# Designing a minibinder against a DUF4145 domain-containing protein

The target is a DUF4145 domain-containing protein from Burkholderiales, and the sequence used here may represent just one domain of it. Its binding site is mostly helical, with short loops, and mixes aliphatic and aromatic side chains with polar and charged ones. The binder is a helical miniprotein of 81 residues. All structures and binding effects described here come from computation, not from experiment.

Target sequence: MLIGMFVSEWATAEFYLGLVLGRLLLAPEYLSRTYTDSLGAAQLQDSIRQAVGIQKERYSGKLVADDLLDEVLALNRKIEHLRSLRNKFAHFCWMRASDEEMFGTNFSGAAPNDKRHKRSFASLKVDEIRQQHQELFRAVERLRTIVGEIPEVSEEAAIAAFKASRDGL

Starting binder sequence: MSPAEKLAEAALGAKTEREAEVKLISLANVLLLSRRMKEKVDVRGIYEALKKRYGDYDSEVISDVLDEILELAEEYEAENN

Predicted complex (target, then binder):
Amino acid sequence: MLIGMFVSEWATAEFYLGLVLGRLLLAPEYLSRTYTDSLGAAQLQDSIRQAVGIQKERYSGKLVADDLLDEVLALNRKIEHLRSLRNKFAHFCWMRASDEEMFGTNFSGAAPNDKRHKRSFASLKVDEIRQQHQELFRAVERLRTIVGEIPEVSEEAAIAAFKASRDGL
Amino acid sequence: MSPAEKLAEAALGAKTEREAEVKLISLANVLLLSRRMKEKVDVRGIYEALKKRYGDYDSEVISDVLDEILELAEEYEAENN
């Protein structure tokens, strides 16, 4: 099912963004999981933006090339634009309205007539869902390749980078 | 507990000097990230705990990282006053 495929691909995107974040923070994978496992999607994506800023300002492109950092930002932004759709898939009850359309509504625990209670509806075409999944899939495939281009951070590499940042700034 | 505070606890538990050096470097980057994201983190409290644990170590890396964390704590306090 296309909704399930999108949600599964989103989980893959979060996994690779987490790997990128840890490498940009000079944290070996075993250590970076302590940090990244507690981040929601919005927090993870904000953290990626700030970590790229740290790489550019503190390390002056010596550890990760600026064009690669810029591509990370572009992919992060593209995935971010799909986050509202992911949230609807995860939090709405969906039913097939026709062969071409899906209808969804959220359920709030709030009482009827509570002014803070908001009931939302969404109608999405199957072709639109397929298109958004393909966009996500392409972004994740490129992100997978980029993760392979960002060096895995060893303990020795983290110490060397820190010493260099103190000496060569 | 914030993600930065969880990493600080992990750093306080380091069993070797090399492990402490790596965890402190990672923590300093995470604290810098947290400041840029405007997260509320007790950086002074983290610094004081780390200074108590590692202040007597004869490691240039540890000494330099502790100095950076202190600078971050001071900047954080200046912004919040």

In the starting model, binder helix 2 runs across the site, from target I159 past the loop at L26 to P28 and on to the helix bearing Q50 and I54. Binder helix 1 meets target L31 and Y35, while helix 4 lies against target F162. Each variant is made from the best design so far and compared with it, beginning with the starting design. Mutations always refer to the binder.

## Variant 1: S26D, L33F and R36A

Together, S26D, L33F and R36A are predicted to weaken binding greatly. All three lie in helix 2. In the starting design, S26 hydrogen-bonds to the backbone of target L26, and L33 sits among target L25, Y35, S47 and Q50. Binder R36 hydrogen-bonds to target Q50 and forms a salt bridge with E57.

The variant cannot be placed reliably on the target, so its contacts are unknown. A charge beside the target loop, a bulky ring at position 33 and the loss of the arginine could each contribute. None of the mutations is kept.

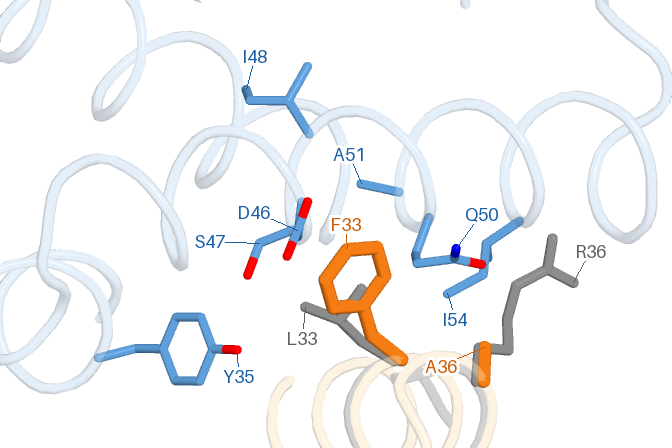
L33F and R36A near target Y35, S47, Q50 and I54, with the variant overlaid on the earlier pose, old side chains in gray, new ones in orange and target residues in blue. Dashes in these pictures mark polar contacts in a single prediction; the text counts only contacts that most of the models share.

## Variant 2: D64Q

D64Q is predicted to be harmless, though it brings no gain. In helix 4, D64 rests against target F162 and pairs with target R166. Neutral glutamine keeps the F162 contact but loses the salt bridge. That ion pair therefore seems to contribute little, perhaps because water competes for both charges. D64 stays.

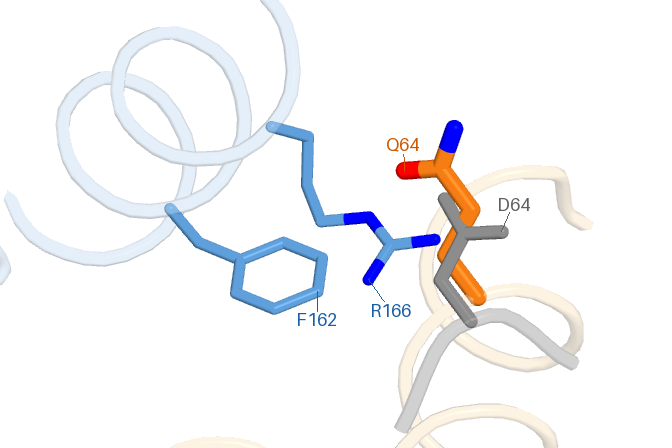
D64Q with target F162 and R166.

## Variant 3: P3E, K23L and L33T

The combination of P3E, K23L and L33T gives a much poorer predicted binder. Beforehand, P3 in helix 1 touches target Y35, K23 in helix 2 lies against target L31, and L33 nestles between target L25 and Y35 and the helix carrying Q50.

No dependable model of the complex emerges. Threonine is shorter and more polar than leucine, and less suited to a helix, so it may fill position 33 poorly. The other two mutations could also be responsible, and all three are discarded.

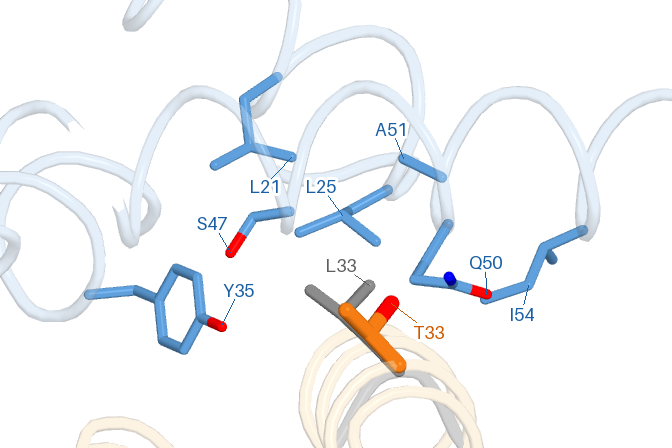
L33T among target L25, Y35, S47 and Q50, with the variant overlaid on the earlier pose.

## Variant 4: S26K

For S26K, the predicted effect is strongly negative. The small serine in helix 2 lies against target A27 and hydrogen-bonds to the backbone of target L26. With lysine there, the binder has no convincing placement.

This single mutation shows that position 26 is sensitive. A likely reason is that the helix passes too close to the target loop to accommodate a long, charged side chain. Serine is retained.

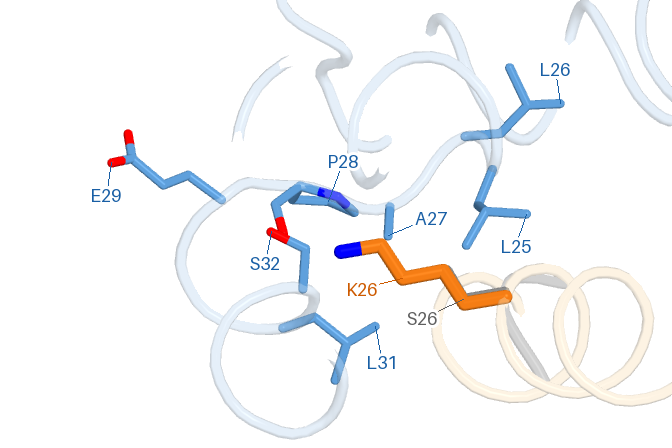
S26K beside target L26, A27 and P28, with the variant overlaid on the earlier pose.

## Variant 5: E21D, V30N and R36V

E21D, V30N and R36V, all in helix 2, are jointly predicted to be very harmful. Originally, E21 only grazes target I159, V30 contacts the ring of target Y35, and R36 stretches past target Q50, G53 and I54 to reach E57.

The variant's position on the target is uncertain. Asparagine puts a polar amide in place of a hydrophobic contact, and valine can reproduce neither the reach nor the charge of arginine. Either might explain the result, but neither is tested alone. The starting design remains the best design so far.

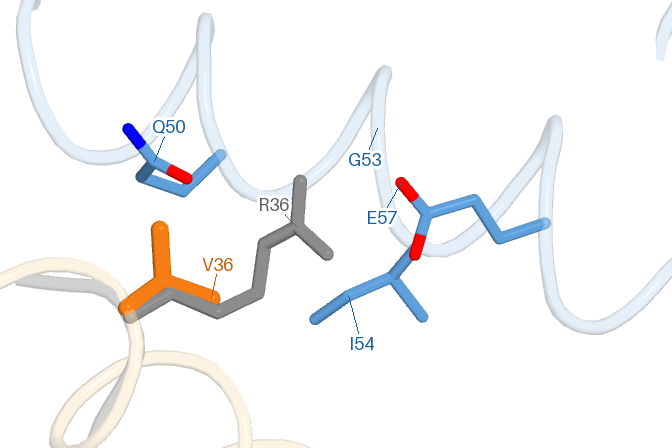
R36V near target Q50, G53, I54 and E57, with the variant overlaid on the earlier pose.

## Variant 6: E68L

E68L leaves predicted binding about the same. E68 in helix 4 forms a salt bridge with target R58 and touches target F162. Leucine lies against both, exchanging the ion pair for nonpolar contact. Elsewhere, binder I25 gains contact with target L26, while binder V61 loses contact with F162.

These changes may offset one another, and the salt bridge appears dispensable. The mutation is not adopted.

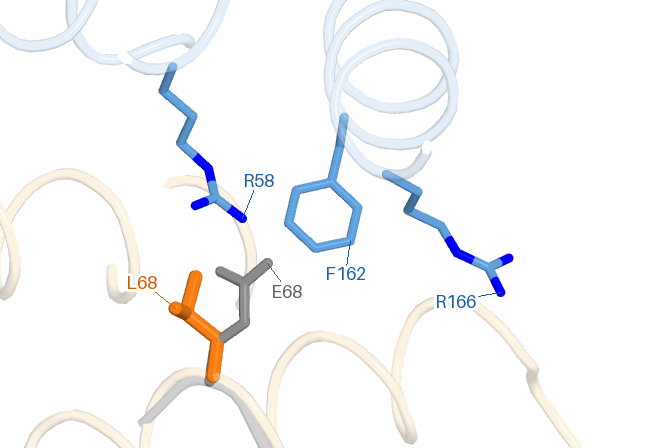
E68L with target R58, F162 and R166.

## Variant 7: L7F

L7F is predicted to strengthen binding greatly. The leucine in helix 1 contacts only target L31, whereas phenylalanine also reaches target A27 and Y35. Its broad ring probably covers hydrophobic surface that leucine leaves unfilled. Binder L32 also comes into contact with target R58.

Binder S26 loses its hydrogen bond to the target backbone in this model. The sensitivity of position 26 may thus have more to do with size or charge than with that bond. The L7F variant becomes the best design so far.

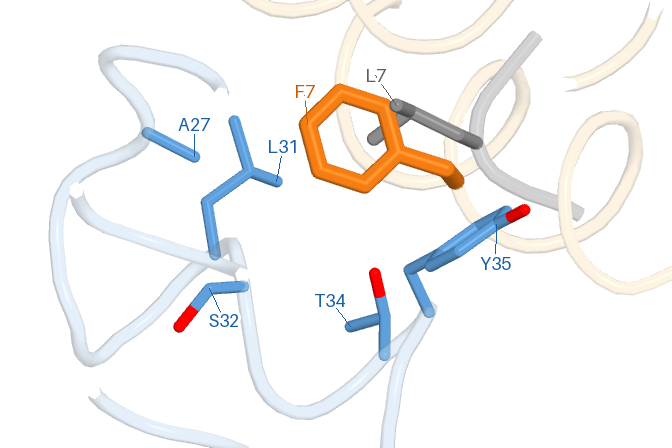
L7F beside target A27, L31, S32 and Y35.

## Variant 8: K23Y

Adding K23Y makes a better predicted binder. Lysine at this helix 2 position touches target L31, and tyrosine keeps that contact while extending to target P28. Aromatic rings often pack well against proline, and a flat ring plausibly suits this nonpolar patch better than a flexible, charged chain. K23Y is carried forward with L7F.

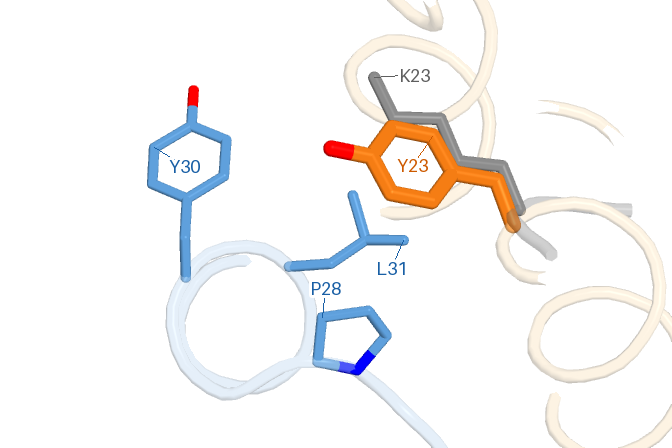
K23Y with target P28, Y30 and L31.

## Variant 9: E19A, V22W and A28L

As a group, E19A, V22W and A28L are predicted to be helpful. All lie in helix 2, and the contacts change most at position 22. Valine touches target P28 and E155. Tryptophan keeps both, extends to target V153, S154 and A158, and hydrogen-bonds to the backbone of target L26. Its indole offers a wide nonpolar face together with a hydrogen-bond donor, apparently a good match for this junction of loop and helix.

Binder L28 rests on target F162, where alanine only brushed R58. Binder A19 grazes target E155, where glutamate had no consistent partner. Elsewhere, binder F7 gains contact with target S32 and D64 pairs with R166, while binder R18 and L32 lose contact with E155 and R58, respectively.

Tryptophan is a tempting explanation, but the gain can only be assigned to the group. All three mutations join the best design so far.

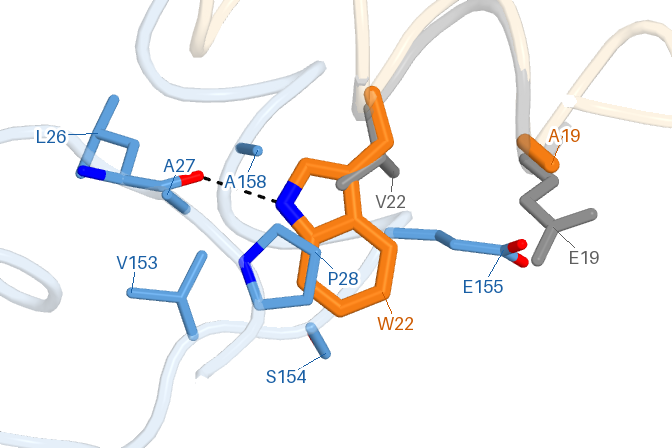
V22W and E19A near target L26, P28, V153, S154, E155 and A158.

## Variant 10: E39Q

The predicted effect of E39Q is neutral. This residue lies in the loop after helix 2, and both glutamate and glutamine make only glancing contact with target Y35 and Q43. Binder L33 gains a contact with target A51, without evident benefit. Charge seems to matter little at this edge of the interface, and E39 stays.

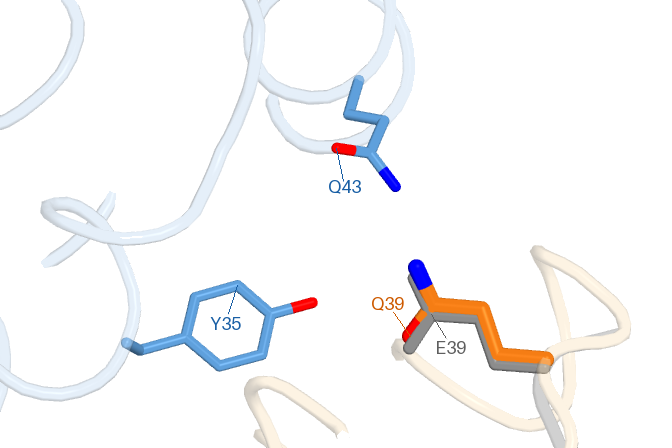
E39Q near target Y35 and Q43.

## Variant 11: N29W

N29W is predicted to weaken binding severely. In the middle of helix 2, N29 lies against target L25 and Y59, hydrogen-bonding to the backbone of L25 and to Y59. Tryptophan gives up those bonds, forms one to the backbone of target L24, and spreads onto target L26, I54 and Q55.

Other contacts shift as well. Binder W22, V30 and L32 pick up target A27, L25 and R58, respectively, but W22 loses target V153 and A158, and F7 loses target S32. The large ring may displace the binder while removing well-matched hydrogen bonds. Touching more of the target does not guarantee a better fit, and N29 is retained.

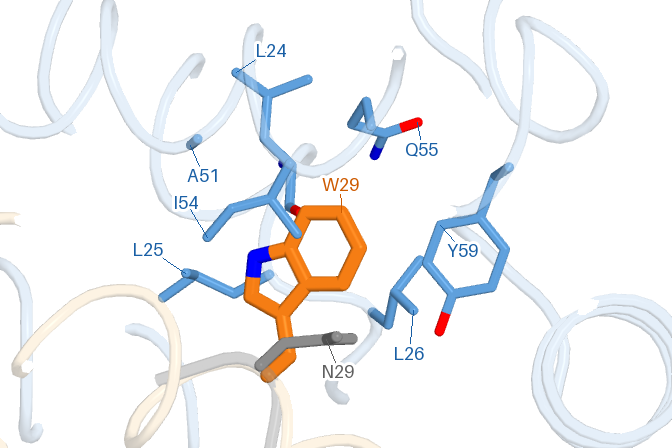
N29W among target L24, L25, L26, I54, Q55 and Y59.

## Variant 12: D64E

With D64E, predicted binding is essentially unchanged. Glutamate is one methylene longer than aspartate, yet it preserves the contact with target F162 and the salt bridge with R166. Taken with D64Q, this suggests that the position tolerates modest changes in both length and charge. The design keeps D64.

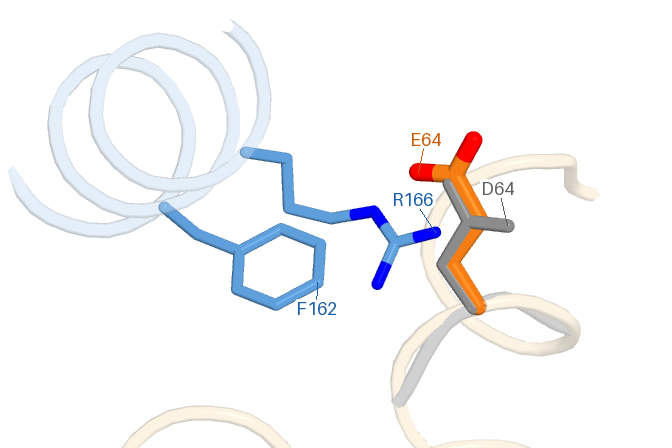
D64E with target F162 and R166.

## Variant 13: Y23K, S26D and N29I

Y23K, S26D and N29I together produce a far poorer predicted binder. In the model of the best design so far, Y23 covers target P28, Y30 and L31 and hydrogen-bonds to Y30. Binder S26 sits against target A27, and N29 bonds to target L25 and Y59.

The variant yields no trustworthy bound structure. It reverses a favorable mutation, places a charge beside the target loop, and replaces the amide at position 29 with a side chain that cannot form hydrogen bonds. Their separate costs are unknown, and none is carried forward.

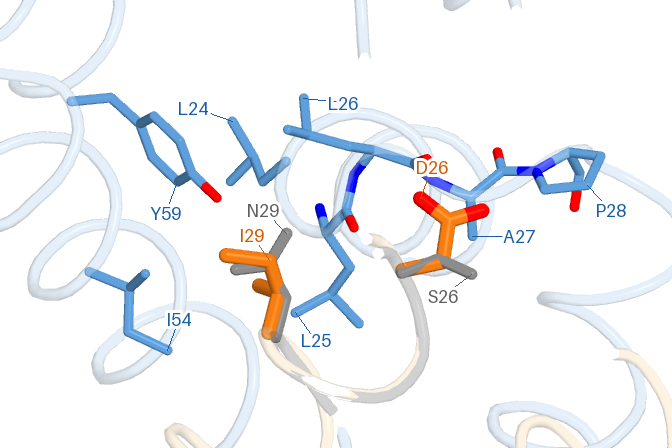
N29I and S26D near target L25, L26, A27 and Y59, with the variant overlaid on the earlier pose.

## Variant 14: P3I, A11D and V61L

For P3I, A11D and V61L combined, the predicted effect is negative. In helix 1, isoleucine touches the same target residues as proline, Y35 and L39, while D11 loses alanine's faint contact with target L31. In helix 4, L61 keeps valine's contact with target F162 and adds I159 and K163.

Meanwhile, binder F7 loses target S32, and binder Y23 loses target P28. A new charge near L31 or extra bulk in helix 4 might unsettle these rings, but the contacts do not identify a cause. The mutations are set aside.

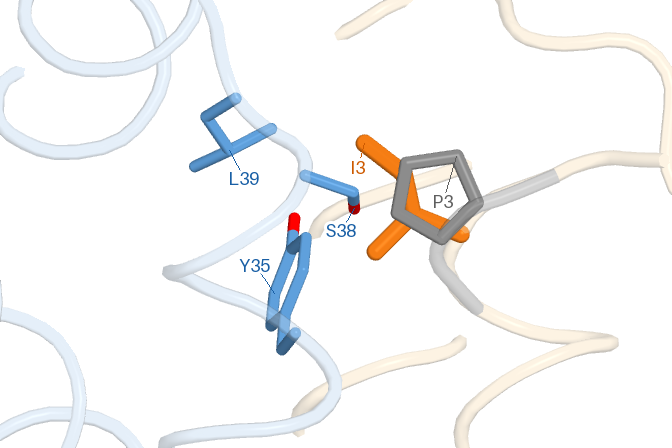
P3I beside target Y35, S38 and L39.

## Variant 15: E68D

E68D is predicted to be harmless but no improvement. In the current model, E68 forms salt bridges with target R58 and R166, and the shorter aspartate maintains both. Binder L32 also regains contact with target R58. As with E68L, the result suggests a permissive position, and E68 stays.

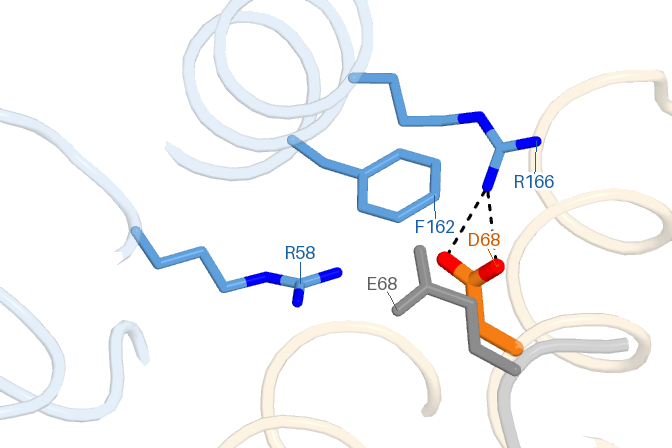
E68D with target R58, F162 and R166.

## The final design

The best design overall is variant 9, which carries L7F, E19A, V22W, K23Y and A28L. It is a far better predicted binder than the starting design, and its interface is modelled with confidence.

Final binder sequence: MSPAEKFAEAALGAKTERAAEWYLISLLNVLLLSRRMKEKVDVRGIYEALKKRYGDYDSEVISDVLDEILELAEEYEAENN

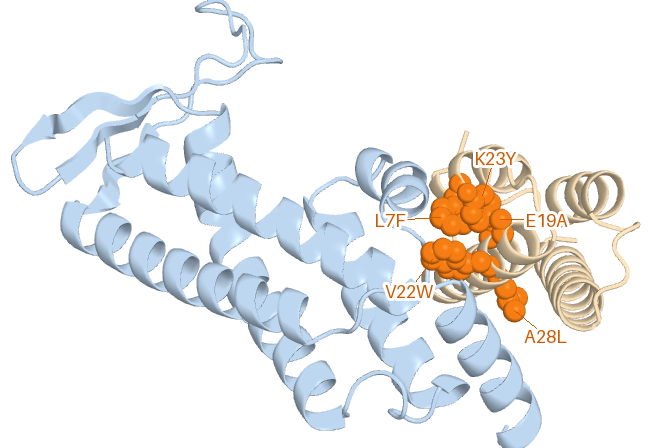
The final complex, with the target in pale blue, the binder in pale orange and side chains that differ from the start as orange spheres.

## What this target wants from a binder

The predictions favor aromatic side chains around the target's P28 loop and the helix that follows. Phenylalanine at binder position 7, against target A27, L31 and Y35, has the strongest support, followed by tyrosine at 23, against target P28, Y30 and L31. Tryptophan at 22, reaching toward target V153 to A158, is favored as part of a set with alanine at 19 and leucine at 28.

In the middle of helix 2, the predictions favor a small serine at 26 and an asparagine at 29 that hydrogen-bonds to target L25 and Y59. Lysine at 26 and tryptophan at 29 should be avoided, as each alone is predicted to be very harmful. It also seems prudent to keep hydrophobic V30 and L33 against target Y35, and the long, positive R36 beside target Q50 and E57, although these positions are changed only in combinations.

The acidic residues at binder positions 39, 64 and 68 are more forgiving, with every tested replacement leaving predicted binding about the same. Overall, the predictions favor well-fitted rings on the target's nonpolar patches and compact polar residues at 26 and 29, and show little benefit from tuning the charges at the edges.